The surface covered by the binder in this study belonged to a phage regulatory CII family protein from Desulfovibrio. It spanned several helices and their adjoining loops, with leucines and aromatic rings set among charged and polar side chains.

Target sequence: MKGEIIRQAQQAVLEGGKPAREVAEAIGKPYSTLLRELNPFDAQAKLGAETLLEIMRVTDNVDPLRTMAKALGFELVGVCLHARAARSRRSRLDEERDRAAESV

Starting minibinder, 83 residues: QKEEVKEKVKEVLRKAKRKGKLNKINIGEIIRRLEARLKGKISKEALRLIFIFFEYEYDEEEDDEEELDEAIDRAVDRFYALQ

Folding the sequences together gives this model.
């Protein structure tokens, strides 16, 4: 359904755990601008793909992405904290190598 | 239906305004309260649109319940005109 993505974006911004004004602030958009982009009847303001990404990131709600993936024949696979843990582990290894070089 | 929606939205938002919470309210909480008060006669989706229209109409500089009521009336009227 064409309108499903915008409805899910509205829900993420308006009904999430974070106040909508805080969502706008976190995205770096004026609150009134964000509301205009969420209004499907505003001919001059459209919700951009990068804004939609930031909405999903800030609200921790990927329903719009899931809908887009399903529409294209894909499913989402969650990447848990593995990428963050791997980065932290790599940083520790770098620190160990640096210390070993110093003590030579 | 439309007039009932106007009345319930006014009741909830007037209360929030009188408590000084109108600019700090959680929109999702307001939508849940309104859906419950209207006994599911209007969807959460419809309430989101009405609230978006309301924010467009409401001038926070006007500290007047009549202006609040008028903004609500216009928002609800606009929603039903687009149905």
């Amino acid at each position: 359904m064409k309108g499903e993505i915008i409805r899910q974006a509205q829900q993420a911004v308006l009904e999430g755990g974070k106040p909508a004004r805080e969502v706008a602030e976190a995205i770096g958009k004026p609150y009134s601008t964000l509301l205009r982009e969420l209004n499907p009847f505003d001919a001059q303001a459209k919700l951009g793909a990068e804004t939609l990404l930031e909405i999903m990131r800030v609200t921790d709600n990927v329903d719009p992405l899931r809908t887009m993936a399903k529409a294209l024949g894909f499913e989402l696979v969650g990447v848990c904290l593995h990428a963050r843990a791997a980065r932290s582990r790599r940083s520790r290894l770098d620190e160990e190598r640096d210390r070993a070089a110093e003590s030579v | 239906q439309k007039e009932e929606v106007k009345e319930k939205v006014k009741e909830v938002l007037r209360k929030a305004k009188r408590k000084g919470k109108l600019n700090k309210i959680n929109i999702g909480e307001i939508i849940r309260r309104l859906e419950a008060r209207l006994k599911g006669k209007i969807s959460k989706e419809a309430l989101r649109l009405i609230f978006i229209f309301f924010e467009y109409e409401y001038d926070e500089e006007e500290d007047d319940e009549e202006e609040l009521d008028e903004a609500i009336d216009r928002a609800v009227d606009r929603f039903y005109a687009l149905q």

Every structure and every effect on binding was computed with a predictive model, not measured. Each step mutated the working design, the best binder up to that point. Initially this was the starting sequence, which could not be placed on the target with confidence.

## Step 1: R48I

Binder Arg48, in helix 3, had no reliable contacts. In the prediction, R48I seemed to hurt binding. The branched, uncharged replacement found no dependable partner either, leaving the loss unexplained.

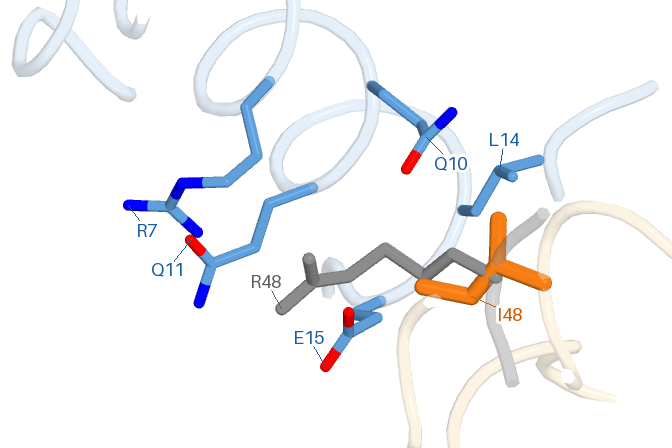
R48I near target Arg7, Gln10, Gln11, Leu14 and Glu15, with the old side chain gray, the new one orange and target residues blue. In every panel, a dashed line is a polar contact in that particular model; the text follows the consensus of the predictions, so the two can differ.

## Step 2: E55K

E55K reversed the charge of a helix 3 glutamate with no established partner. With this mutation, the binder was expected to bind worse. Its placement stayed uncertain, so no particular repulsion could be blamed.

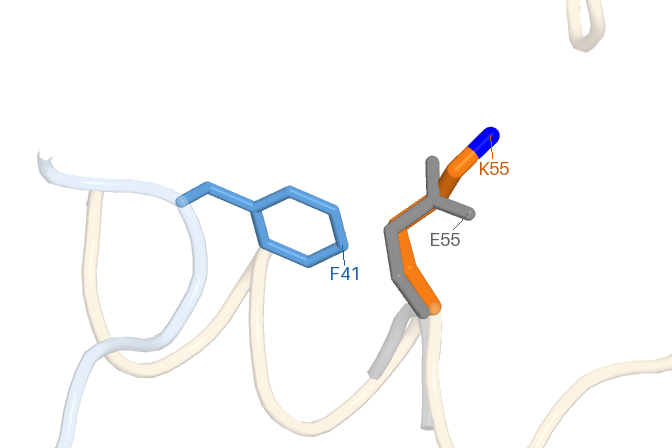
E55K near target Phe41, with the old binder laid onto the new pose.

## Step 3: V12A/Y56E

Neither binder Val12 in helix 1 nor Tyr56 in helix 3 had trustworthy contacts. Predicted affinity after V12A/Y56E turned out lower. Both mutations removed hydrophobic bulk, but without a settled complex the cause remained open.

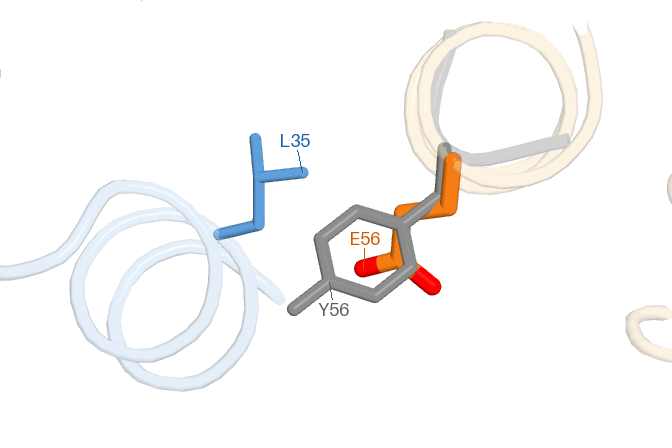
Y56E near target Leu35, with the old binder laid onto the new pose.

## Step 4: I27F/E55F

Phenylalanines replaced binder Ile27 in helix 2 and Glu55, both without assignable contacts. The variant showed essentially unchanged predicted binding. The backbone of Phe27 hydrogen-bonded to that of target Leu14, while Phe55 only grazed target Leu14, Tyr31 and Leu35. These contacts apparently added little, and the variant was not kept.

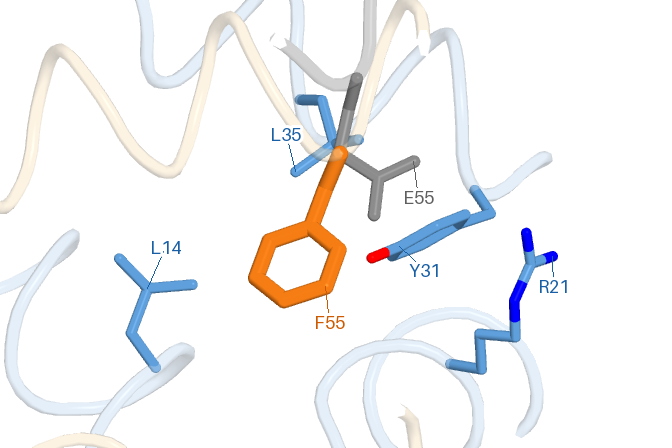
E55F with target Leu14, Arg21, Tyr31 and Leu35.

## Step 5: N23Q

N23Q lengthened a loop amide that had no defined partner. Predicted affinity stayed about level. The binder still lacked a convincing position, and the starting sequence remained the working design.

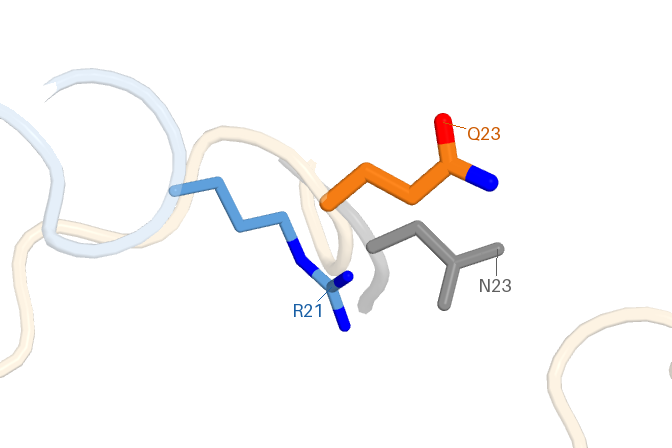
N23Q near target Arg21.

## Step 6: E45N/I52P

Binder Glu45 and Ile52, both in helix 3, had no dependable contacts. E45N/I52P appeared to weaken modelled binding. No firm interface emerged. Proline, which cannot donate a backbone hydrogen bond, may have disturbed the helix, though it was not tested alone.

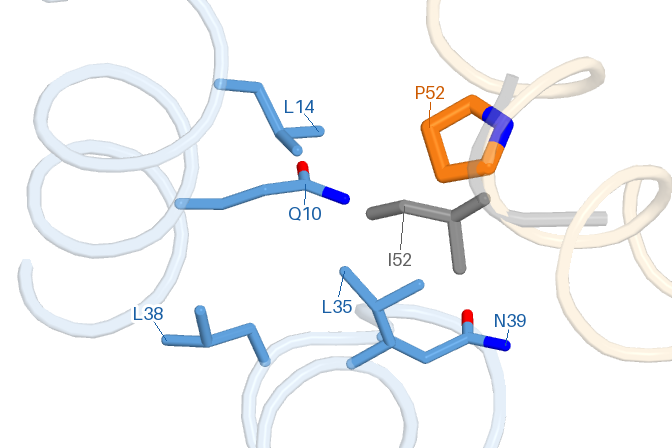
I52P near target Gln10, Leu14, Leu35, Leu38 and Asn39.

## Step 7: I27Y/Y56M

This step returned to binder Ile27 and Tyr56, still without assigned partners. Given I27Y/Y56M, the binder was predicted to bind far better, and the variant became the working design.

Tyr27 lay against target Leu14, their backbones joined by a hydrogen bond, and Met56 rested on target Leu35. A broad ring and a flexible nonpolar chain plausibly suited these two leucines, although their contributions could not be separated.

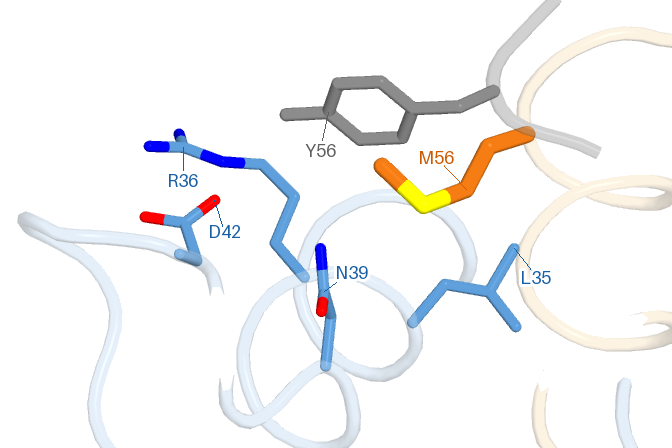
Y56M with target Leu35, Arg36, Asn39 and Asp42.

## Step 8: I31N/E60Q

In helix 2, binder Ile31 leaned on target Glu15, while the loop residue Glu60 formed a salt bridge with target Arg21. Computed affinity following I31N/E60Q was much lower. The binder no longer docked reliably, perhaps because it had lost a nonpolar support, a charge pair, or both.

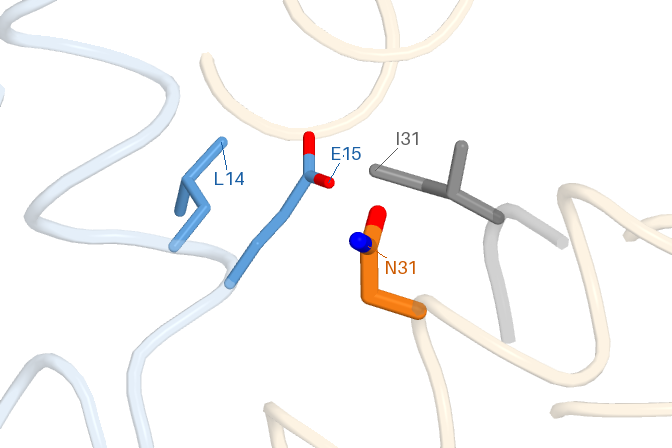
I31N near target Leu14 and Glu15, with the variant laid onto the earlier design's pose.

## Step 9: N23D/E55I

Binder Asn23 brushed target Arg21. Binder Glu55 paired with that arginine's charge, hydrogen-bonded to target Tyr31, and lay against both Tyr31 and Leu35. The N23D/E55I variant showed sharply reduced predicted binding.

Asp23 only skimmed target Pro19 and Arg21. Ile55 kept the packing but could make neither polar interaction, a likely cost, though the added loop charge may also have mattered.

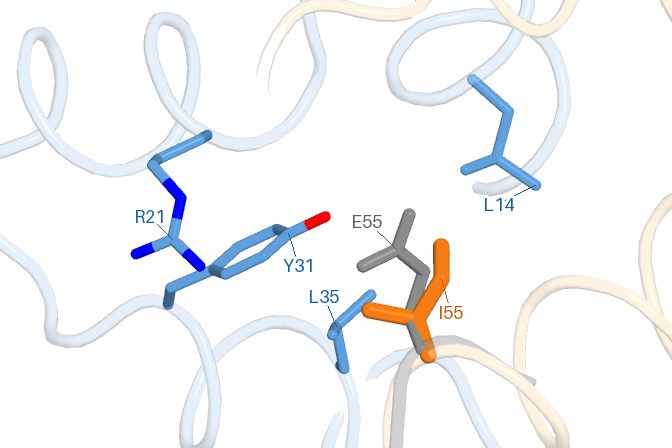
E55I with target Leu14, Arg21, Tyr31 and Leu35.

## Step 10: G28E/R48M

Binder Gly28, in helix 2, lightly touched target Leu14 and Glu15. Binder Arg48 stretched across target Gln10, Gln11, Leu14 and Glu15, forming a salt bridge with the last. G28E/R48M brought a large loss of predicted affinity.

The complex became uncertain. Together, the mutations placed an acid near target Glu15 and removed its positive partner, probably a poor electrostatic match.

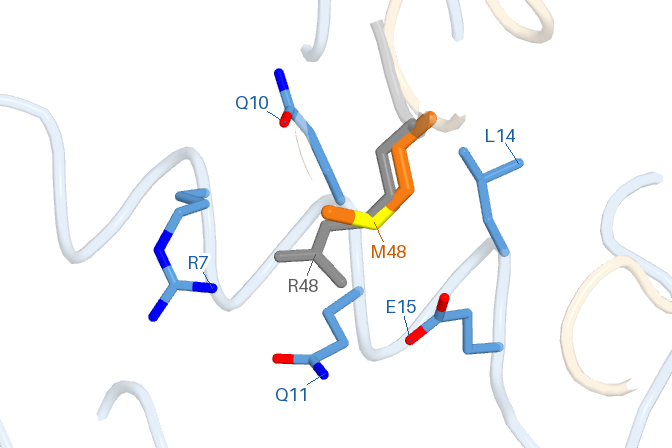
R48M near target Arg7, Gln10, Gln11, Leu14 and Glu15.

## Step 11: E45D

Binder Glu45 rested against target Arg7. Shortening it through E45D seemed to help modelled binding, and the mutation was retained.

Asp45 kept the contact and added a salt bridge, suggesting that the shorter side chain positioned its carboxylate better. Elsewhere, binder Met56 gained contact with target Arg36, while binder Arg48 and Ile52 drew away from target Gln10.

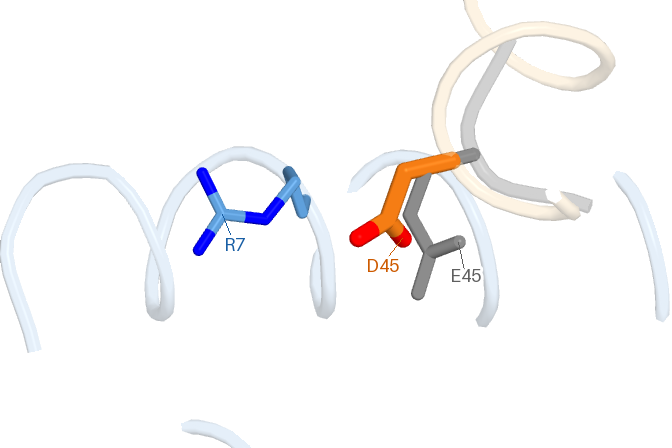
E45D with target Arg7.

## Step 12: K24G/F53Y

The binder's loop residue Lys24 only grazed target Pro19, as did Phe53 of helix 3 with target Asn39. With K24G/F53Y, the binder was expected to bind better, and both mutations were carried forward.

Gly24 remained marginal, but Tyr53 settled against target Asn39 and hydrogen-bonded to it, a natural role for the added hydroxyl. Binder Asn26 gained packing and a hydrogen bond to the backbone at target Glu15, while binder Arg48 lost its packing there. Either mutation could have contributed.

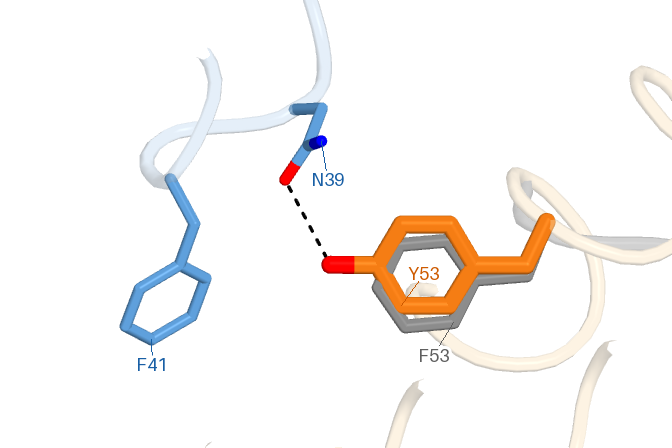
F53Y with target Asn39 and Phe41.

## Step 13: I25A/E60Y

In the binder's loops, Ile25 made slight contact with target Leu14, and Glu60 held its salt bridge to target Arg21. Predicted affinity after I25A/E60Y came out higher, making this the working design.

Ala25 nestled against target Lys18 and Pro19, perhaps because a small side chain let the loops approach. Tyr60 had no lasting partner, and binder Asn26 lost its interactions with target Glu15 and Gly16. The Glu60 salt bridge was thus dispensable here, hinting that Ile31 had mattered more in step 8.

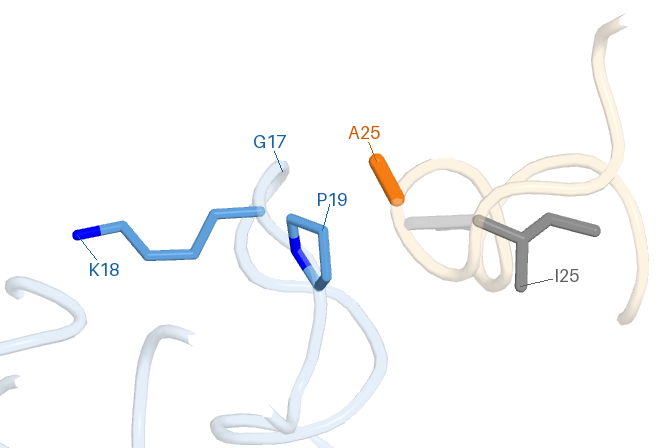
I25A with target Gly17, Lys18 and Pro19.

## Step 14: Y27L/E55A

Binder Tyr27 lay on target Leu14, while binder Glu55 hydrogen-bonded to target Tyr31 and touched Leu35. The Y27L/E55A variant showed greatly reduced binding in the model.

Both replacements still met their respective leucines, but the hydrogen bond was gone. Binder Ala25 also left target Lys18, although binder Arg48 regained packing against target Glu15. The lost polar bond, as in step 9, or the missing ring could have been responsible.

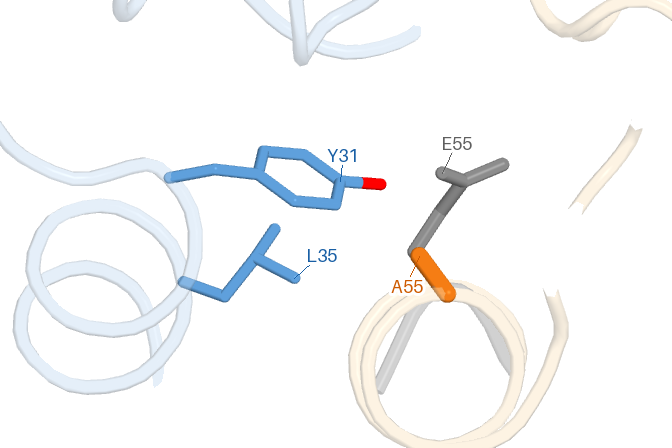
E55A with target Tyr31 and Leu35.

## Step 15: G24F/A25V

Binder Gly24 skirted target Leu14, Lys18, Pro19 and Ala20, and binder Ala25 fitted against Lys18 and Pro19. G24F/A25V led to a loss of predicted affinity.

Phe24 merely brushed target Pro19, and Val25 made no persistent contact. New hydrogen bonds from binder Asn23, Asn26 and Tyr27 did not compensate, suggesting that the added bulk spoiled the close fit between loops.

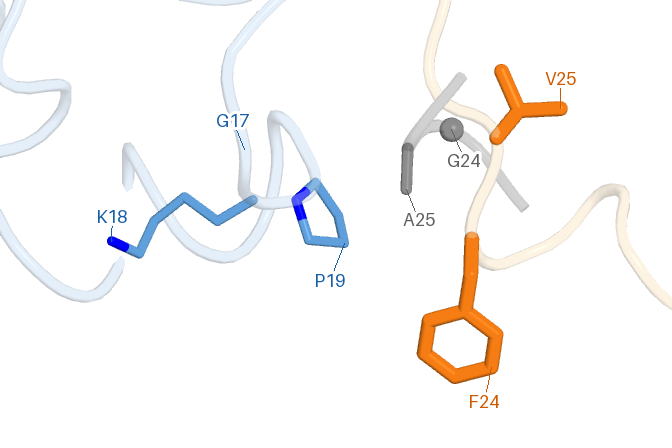
G24F/A25V with target Gly17, Lys18 and Pro19.

## Step 16: R48M

Binder Arg48 now lay along target Gln11 and Leu14 and formed a salt bridge with Glu15. Made alone, R48M appeared to hurt predicted binding.

Met48 spread over target Arg7, Gln10, Gln11 and Leu14, and binder Lys44 took over the pairing with target Glu15. Wider packing and a substitute charge apparently could not replace arginine, consistent with the losses in steps 1 and 10.

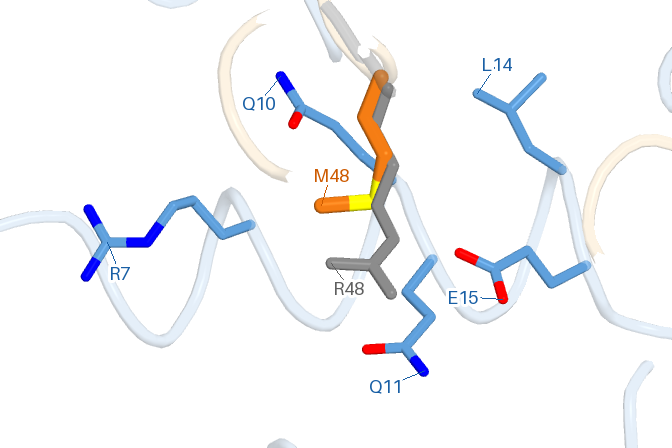
R48M with target Arg7, Gln10, Gln11, Leu14 and Glu15.

## Step 17: Y27W/I31A

Binder Tyr27 and Ile31 rested on target Leu14 and Glu15, respectively. With Y27W/I31A, the binder was predicted to bind far worse. It lost its well-defined placement, as it had when Ile31 was last replaced. Removing that support was one plausible cause, and crowding by tryptophan another.

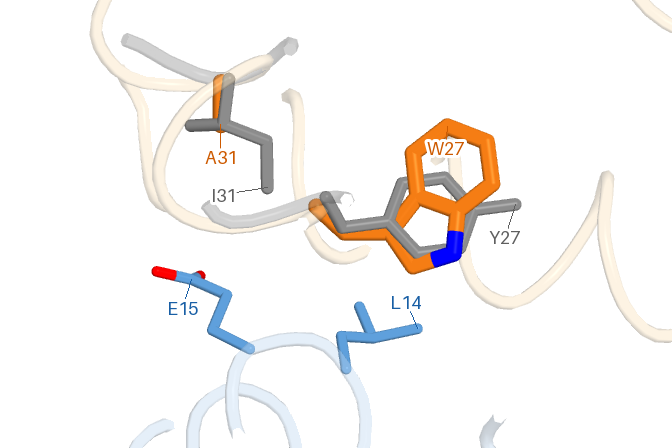
Y27W/I31A near target Leu14 and Glu15, with the variant laid onto the earlier design's pose.

## The resulting design

The best design was that of step 13, carrying K24G/I25A/Y27Y-free numbering aside, seven mutations from the start: K24G/I25A/I27Y/E45D/F53Y/Y56M/E60Y. Its interface was modelled with confidence, and its predicted binding far exceeded that of the starting binder.

Final sequence: QKEEVKEKVKEVLRKAKRKGKLNGANYGEIIRRLEARLKGKISKDALRLIFIYFEMEYDYEEDDEEELDEAIDRAVDRFYALQ

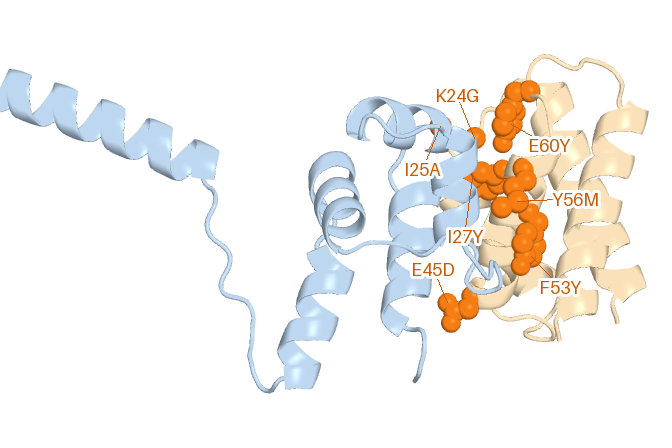
The whole final complex, with the target pale blue, the binder pale orange and side chains that differ from the start as orange spheres.

The predictions favored nonpolar cover for the target's leucines: binder Tyr27 on Leu14, Met56 on Leu35, and Ile52 against both as well as Leu38. Binder Ile31 backed target Glu15, while binder Leu49 and Leu82, neither of them varied, met target Phe41.

Around this center, they favored matched polar partners. The clearest cases, each tested alone, were a short acid at binder position 45 for target Arg7 and arginine at 48 for target Glu15. Paired mutations also supported binder Glu55 for target Tyr31, binder Tyr53 for target Asn39, and small residues at 24 and 25 beside target Lys18 and Pro19.

The changes to avoid, by these predictions, were nonpolar replacements for binder Arg48 or Glu55 and, with less certainty about individual blame, bulk at 24 and 25, leucine or tryptophan at 27, an acid at 28, smaller or polar residues at 31, and proline within helix 3.